# Designing a minibinder against a WXG100 family protein

The target was a WXG100 family type VII secretion target from unclassified Butyrivibrio.

Target sequence: MKFNYQQTMQQAQNLEQLASDLRSKTKPAIGGVKDNLNAAWTGDSGKAFIRFLGEVESDMDAKAKYLKNVSDYLKKTAKKIKQAEEAAKRSAAGIS

Starting binder sequence: MWIEEFEKKAKELKKKAKSEEAKEMIEDLVRELKGFAEGGDPPVDPDKVVKAATKLIKLFAKYL

Computed backbone of the complex, before any changes:
Amino acid sequence: MKFNYQQTMQQAQNLEQLASDLRSKTKPAIGGVKDNLNAAWTGDSGKAFIRFLGEVESDMDAKAKYLKNVSDYLKKTAKKIKQAEEAAKRSAAGIS
Amino acid sequence: MWIEEFEKKAKELKKKAKSEEAKEMIEDLVRELKGFAEGGDPPVDPDKVVKAATKLIKLFAKYL
Repeated sequence: MKFNYQQTMQQAQNLEQLASDLRSKTKPAIGGVKDNLNAAWTGDSGKAFIRFLGEVESDMDAKAKYLKNVSDYLKKTAKKIKQAEEAAKRSAAGIS
Repeated sequence: MWIEEFEKKAKELKKKAKSEEAKEMIEDLVRELKGFAEGGDPPVDPDKVVKAATKLIKLFAKYL
């Protein structure tokens, strides 16, 4: 299977964008929803659901960090593979 | 009942989800909300609960 540098870099960028959206949009929106529910559902069932939403909020933060790390790893790995392919091409050209 | 209204909205928004992960998150949210609603006290303002939960579904569908 041929390595596709541009596709890998695009996949890494997509993961980084998802991580950014989770951190800047989804997580704060969950926080806002929790605040709204605090008044609308005041009993024990409402508190339990708000606690569940707190867990979701934490999971989004962890996911954002994970996706950023995977993106960084993909970028580094893609650059290393591209460098190895260029080195192999130079060796092959030197032989021919 | 307000939970049934929410379930209908969630079903429609789930169709718009970009990933299976988003669909699973929407299903989990619906299941958890129903469980807490059936567990006891009703909301003081059910319309606000539906509105807030629908906003979460939209976020999951769009960003997951």

All structures and binding effects here were predicted, not measured, and may be mistaken.

## The helices and the target's aromatic residues

Round 1 made A37R and L64F in the starting binder, the first template. In this variant, the predicted interaction with the target was greatly weakened. Binder A37 had rested on target W41, and binder L64 on target M60 and K63, but the variant could not be placed reliably. A long, charged arginine may have fitted poorly beside the tryptophan, although either substitution could have been responsible.

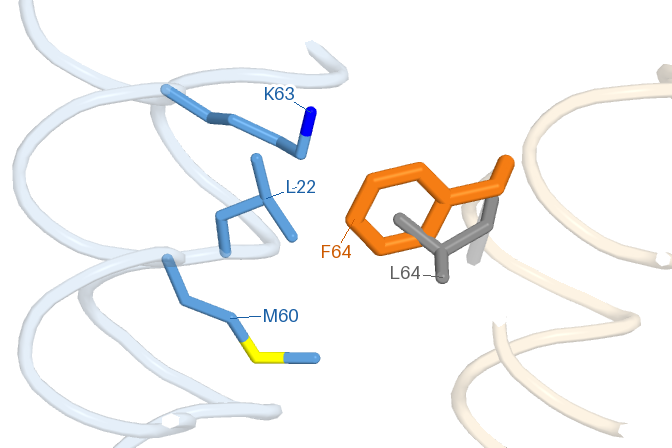
Binder L64F near target L22, M60 and K63, with the old side chain gray, the new one orange and target residues blue. Each close-up shows one of several predicted models, with close polar atoms joined by dashes; the description keeps to bonds found in a majority of the models.

With E32A and L33K in round 2, the binder was predicted to bind far less tightly. Binder E32 had touched target F52, while binder L33 had lain against target W41 and F49. No dependable complex emerged. Burying a lysine's charge where leucine had covered aromatic rings was the likelier problem.

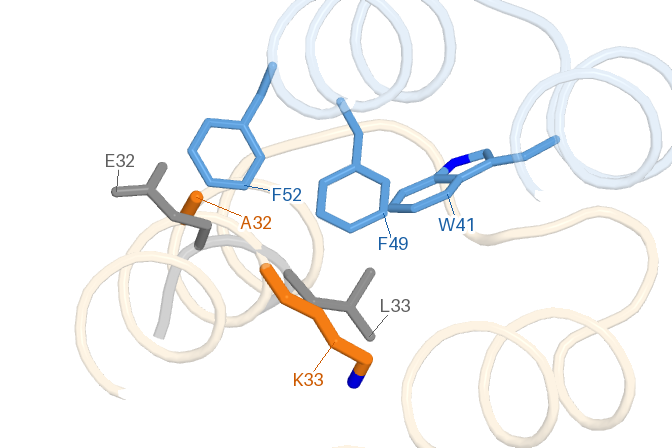
Binder L33K and E32A with target W41, F49 and F52.

Round 3 looked at M25A, P43G and P46V. The predicted call was sharply reduced binding. Binder M25 had met target V56, binder P43 had met target W41, and binder P46 had lacked a steady partner. The variant's position was uncertain, but trading prolines for more flexible residues may have loosened the loop and the start of helix 3.

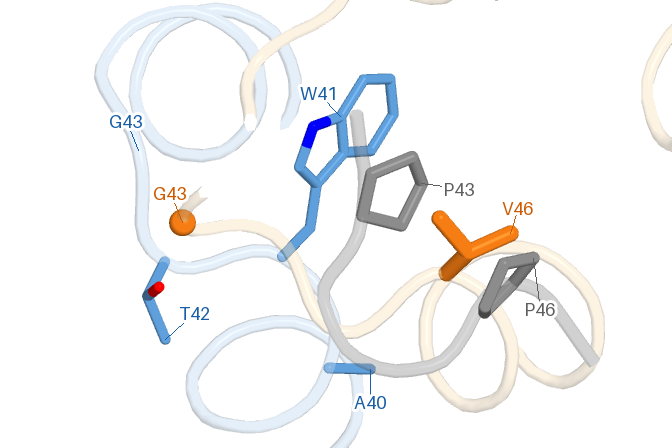
Binder P43G and P46V, overlaid on the template's pose, with target A40, W41, T42 and G43.

After A53V in round 4, the modelled interface was plausibly more stable. The alanine in binder helix 3 had made no lasting contact, whereas valine reached target F49, probably filling a hydrophobic gap. Binder E32 also gained target F49, and binder F60 gained target T26 and I30, though some packing elsewhere lapsed. This variant became the template.

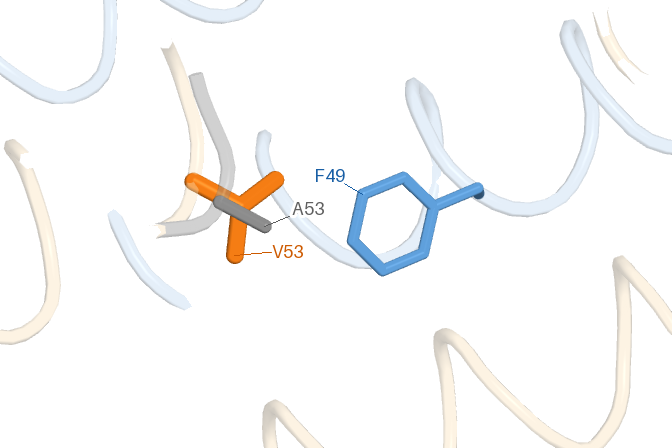
Binder A53V beside target F49.

In the E21K, L29I and E32V variant of round 5, the predicted interaction was roughly preserved. Binder position 21 lost its salt bridge to target K63, binder position 29 shifted from target F49 to F52, and binder V32 touched both rings as glutamate had. Either the salt bridge mattered little or new hydrogen bonds from binder D41 offset its loss. The template was unchanged.

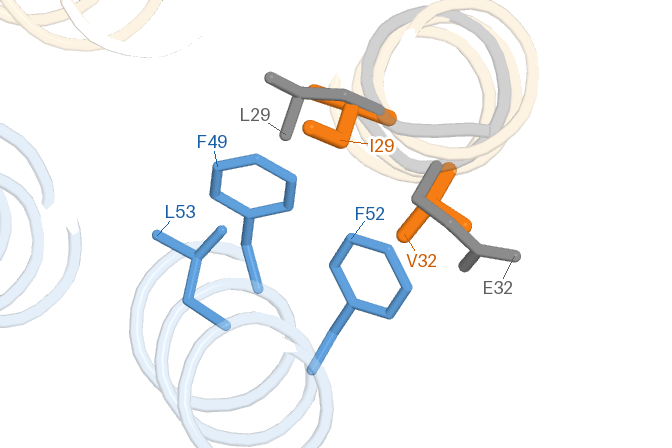
Binder E32V and L29I with target F49, F52 and L53.

## The binder loop and its flanking helices

With D41Y and K48R in round 6, the binder was expected to hold the target much less tightly. Binder Y41 kept its backbone hydrogen bonds to target W41 and S45 but lost aspartate's bond to the backbone of target D44. Binder R48 stayed on target A40 and hydrogen-bonded to target N36. Aspartate suits the exposed backbone NH groups at the start of a helix, where target D44 sat, so its removal was the likelier cause.

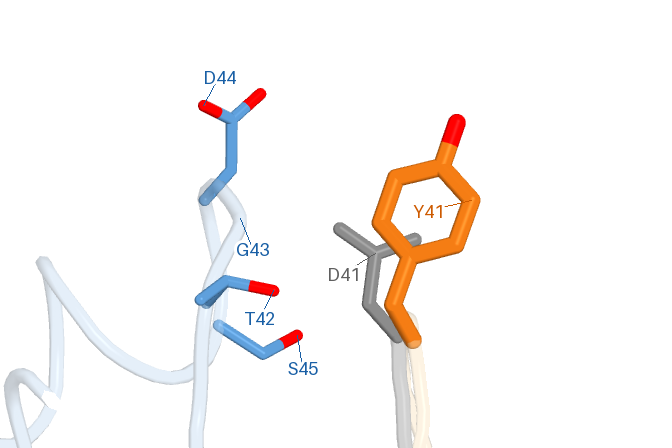
Binder D41Y with target T42, G43, D44 and S45.

Round 7 examined E21H, D28L and V44D, and the prediction was enhanced binding. Binder D44 kept valine's backbone pairing with target A40 and added hydrogen bonds to the side chain and backbone of target T42. Binder L28 settled against target F52, which aspartate had only grazed, while binder H21 gave up the salt bridge to target K63. Both the polar bonds and the hydrophobic cover may have helped. All three substitutions entered the template.

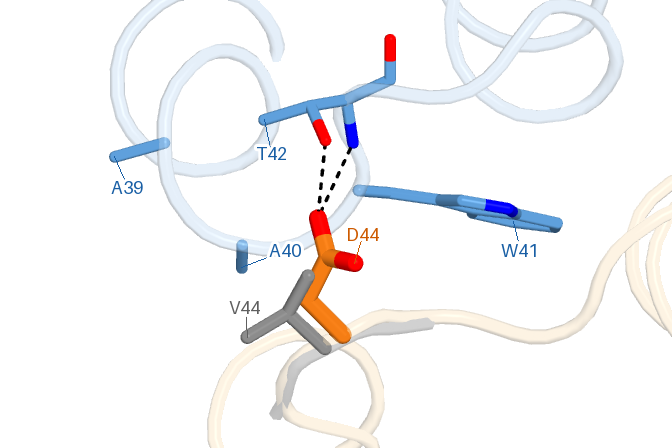
Binder V44D with target A39, A40, W41 and T42.

The computed interface after L29V and A61I, in round 8, was plausibly more stable. Binder V29 touched target F52 as leucine had, and binder position 61 had no consistent partner before or after. Elsewhere, binder H21 gained a hydrogen bond to target D59, which binder M25 now also touched. The smaller valine may have let helix 2 settle differently, but the contacts did not show which substitution mattered. Both were carried forward.

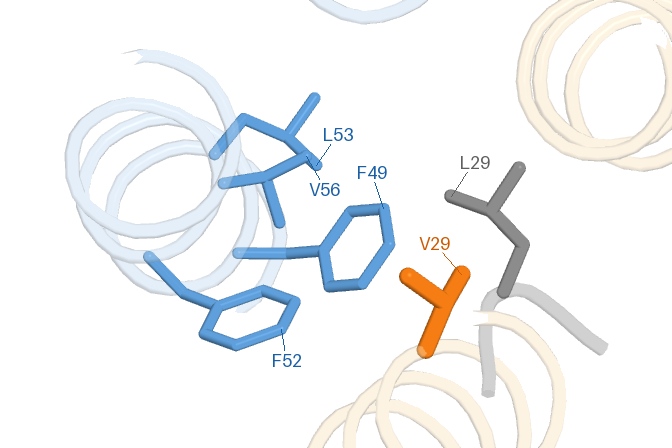
Binder L29V with target F49, F52, L53 and V56.

In round 9's P43F, V49Y and Y63W variant, the predicted interaction was severely weakened. Binder P43 and V49 had both touched target W41, the valine also reaching target L37, and binder Y63 had lain along target D21, L22, K25 and T26. Larger rings may have overcrowded these sites, though there was no trustworthy arrangement to inspect.

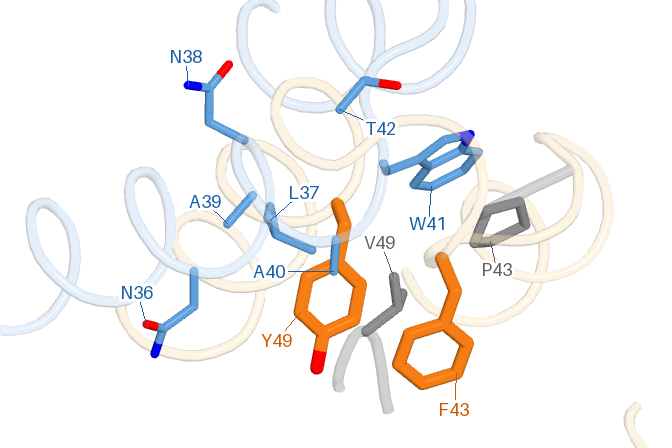
Binder V49Y and P43F, overlaid on the template's pose, with target N36 through T42.

With L56V in round 10, the binder appeared in the prediction to bind about as tightly. Leucine in binder helix 3 had touched target I30, and valine touched target V33 instead. This hydrophobic stretch seemed to accept either aliphatic side chain. The template kept leucine.

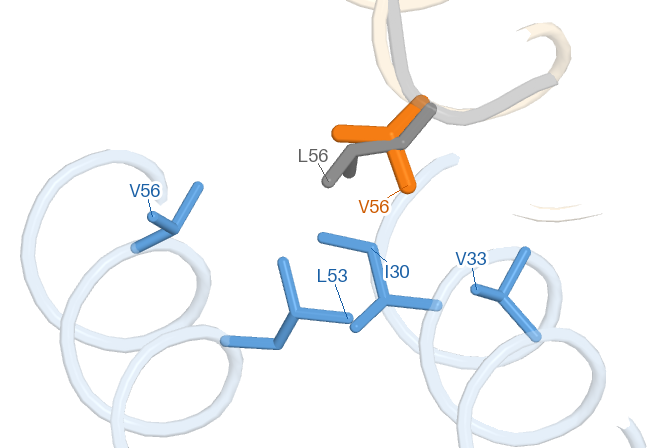
Binder L56V with target I30, V33, L53 and V56.

## Along the face of helix 2

Round 11 tried M25W and F36M, for which the predicted call was reduced binding. Binder W25 added target M60 and K63 to methionine's partners, but binder H21 lost its bond to target D59. Binder M36 still met target W41, A48 and F49, without the backbone hydrogen bond to target S45. A flexible methionine may have fitted these rings less well than phenylalanine, or the tryptophan may have displaced the histidine.

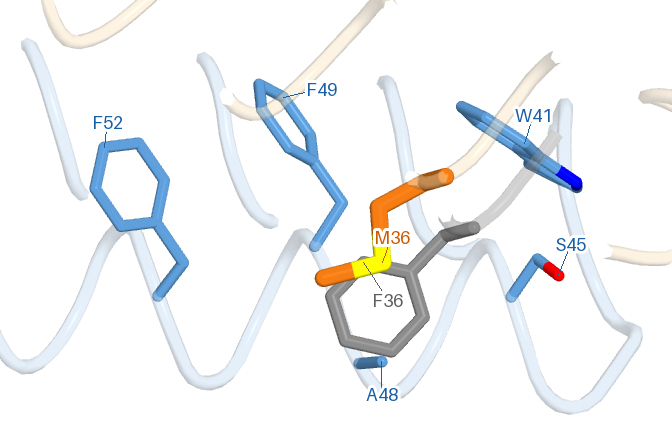
Binder F36M with target W41, S45, A48, F49 and F52.

After H21L, M25L and V29L in round 12, the modelled interface was plausibly less stable. Binder L21 could not hydrogen-bond to target D59, binder L25 moved from target V56 and D59 to M60, and binder L29 only brushed target F52 and its neighbours. This agreed with a preference for valine at binder position 29, without isolating it.

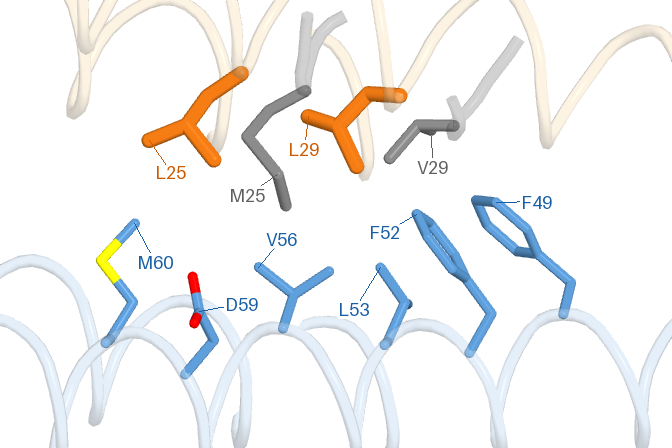
Binder V29L and M25L with target F49, F52, L53, V56, D59 and M60.

In the H21L, L33M and V53A variant of round 13, the computed interaction was weakened. The bond to target D59 disappeared again, and binder A53 no longer reached target F49, while binder M33 retained target W41 and F49. Since valine at binder position 53 had helped on its own, reversing that substitution probably explained part of the loss.

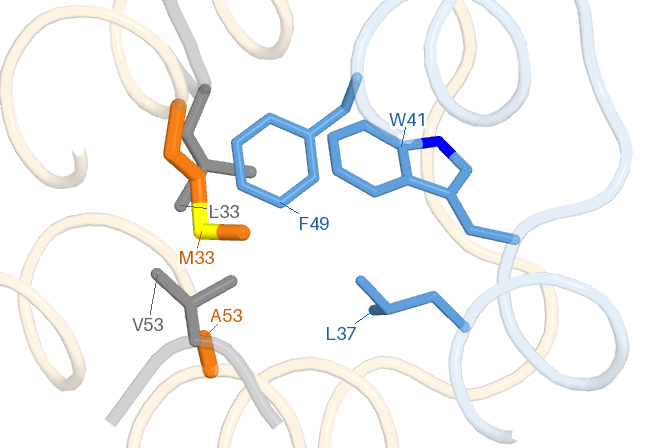
Binder L33M and V53A with target L37, W41 and F49.

## Around the target's W41 turn

With D41P in round 14, the binder was predicted to bind less tightly. Binder D41 had hydrogen-bonded to target W41, D44 and S45 and nestled against target G43, whereas proline merely skimmed target W41. Proline has neither a carboxylate nor a backbone NH, so this lone substitution suggested that the polar network mattered.

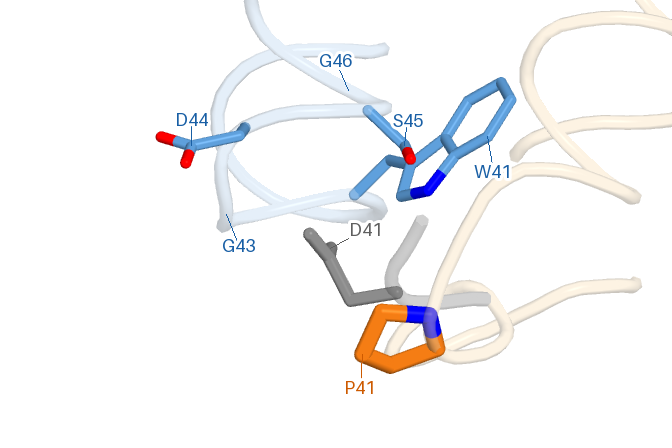
Binder D41P with target W41, G43, D44, S45 and G46.

Round 15 looked at L33N and P43M, and the prediction was greatly reduced binding. Binder N33 kept target F49 but lost target W41, which binder M43 still touched. Binder D41 also lost its backbone bond to that tryptophan. A polar amide probably suited the aromatic patch poorly, and the loop may have missed proline's rigidity.

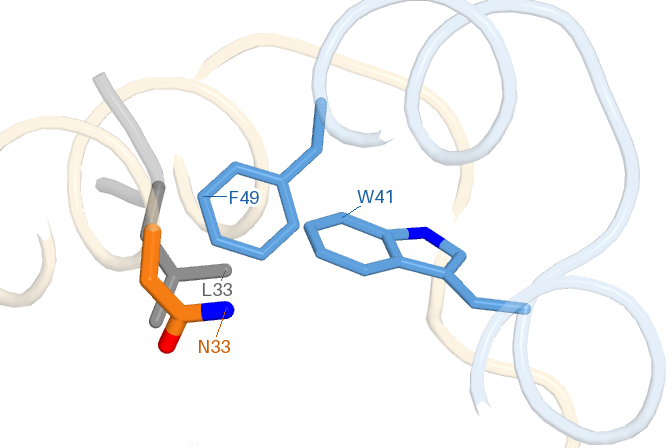
Binder L33N with target W41 and F49.

The predicted interface after E32G and D41N, in round 16, was plausibly less stable. Binder G32 scarcely reached target F49 and F52, where glutamate had packed, and binder V29 lost target F52. Binder N41 remained well bonded to the target turn. Glycine's missing side chain and poor helix propensity, or asparagine's lack of charge, could have accounted for the decline.

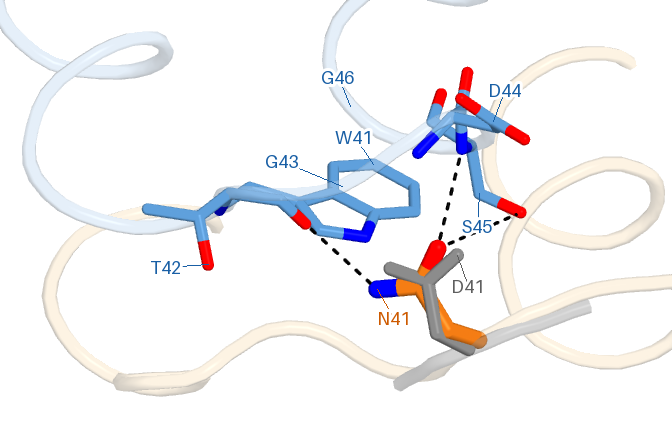
Binder D41N with target W41 through G46.

In round 17's A37I variant, the predicted interaction was essentially preserved. Isoleucine lay against target W41 as alanine had, although binder E32 lost target F49. The site apparently had room for a larger hydrophobic residue, so added bulk there was not enough to explain round 1. Alanine stayed in the template.

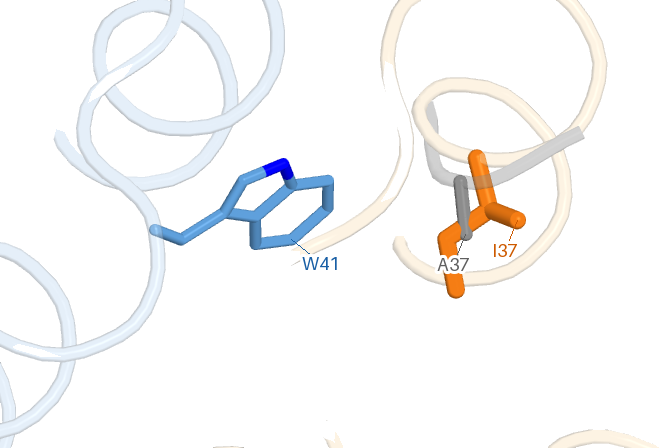
Binder A37I beside target W41.

## Helix 3 and the flanks of the interface

With F60L in round 18, the binder was expected to bind about as tightly as before. Binder F60 had spanned target V56 and M60, while leucine kept only the methionine contact. An aromatic ring seemed dispensable against these nonaromatic partners, but the substitution was not adopted.

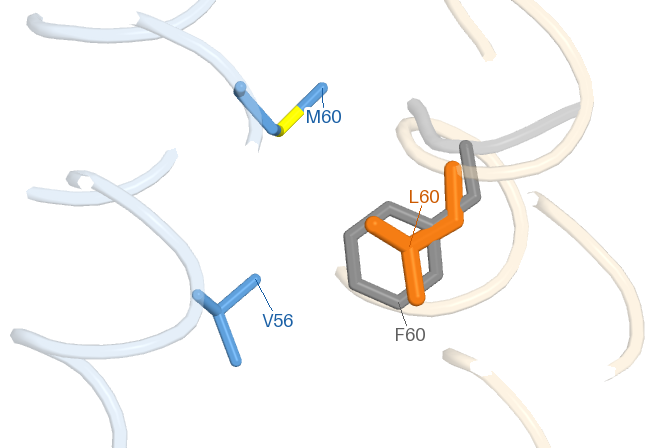
Binder F60L with target V56 and M60.

Round 19 examined L28Y, E32I and K55W. The predicted call was reduced binding. Binder Y28 and I32 kept their predecessors' aromatic partners, and binder W55 lay on target A29, G32 and V33, where lysine had made little contact. However, binder F36 lost its backbone bond to target S45, binder A37 left target W41, and binder L56 left target I30. The added bulk may have disturbed the existing fit.

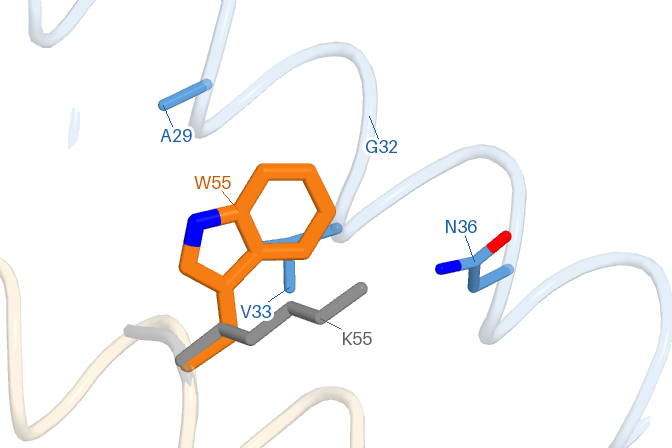
Binder K55W with target A29, G32, V33 and N36.

## The whole interface

The best design was the template from round 8, which carried E21H, D28L, L29V, V44D, A53V and A61I and was predicted to bind far better than the start.

Final binder sequence: MWIEEFEKKAKELKKKAKSEHAKEMIELVVRELKGFAEGGDPPDDPDKVVKAVTKLIKLFIKYL

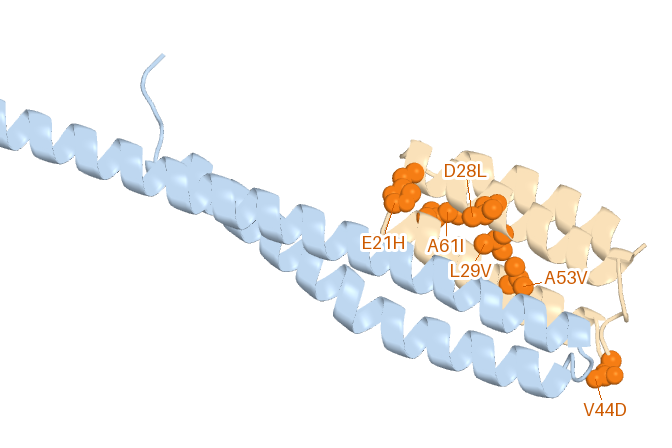
The whole final complex, with the target pale blue, the binder pale orange and side chains that differ from the start as orange spheres.

The predictions favored hydrophobic cover over target W41, F49 and F52. Leucine at binder position 33 and phenylalanine at 36 sat at its centre, supported by leucine at 28, proline at 43 and valines at 29, 49 and 53. Of these, only binder V53 showed its benefit in isolation.

At the target turn from A40 to S45, they favored short hydrogen-bonding side chains, namely aspartates at binder positions 41 and 44. At the other end, the preferred combination placed binder H21 and M25 against target D59. Binder positions 37, 56 and 60 were more forgiving, each accepting another hydrophobic residue.

The predictions disfavored variants that put a charged or polar residue at binder position 33, replaced binder D41 or P43, or introduced large aromatic rings at the interface, although most of that evidence came from combined substitutions. Touching more of the target at one position did not help when established packing and hydrogen bonds were lost elsewhere.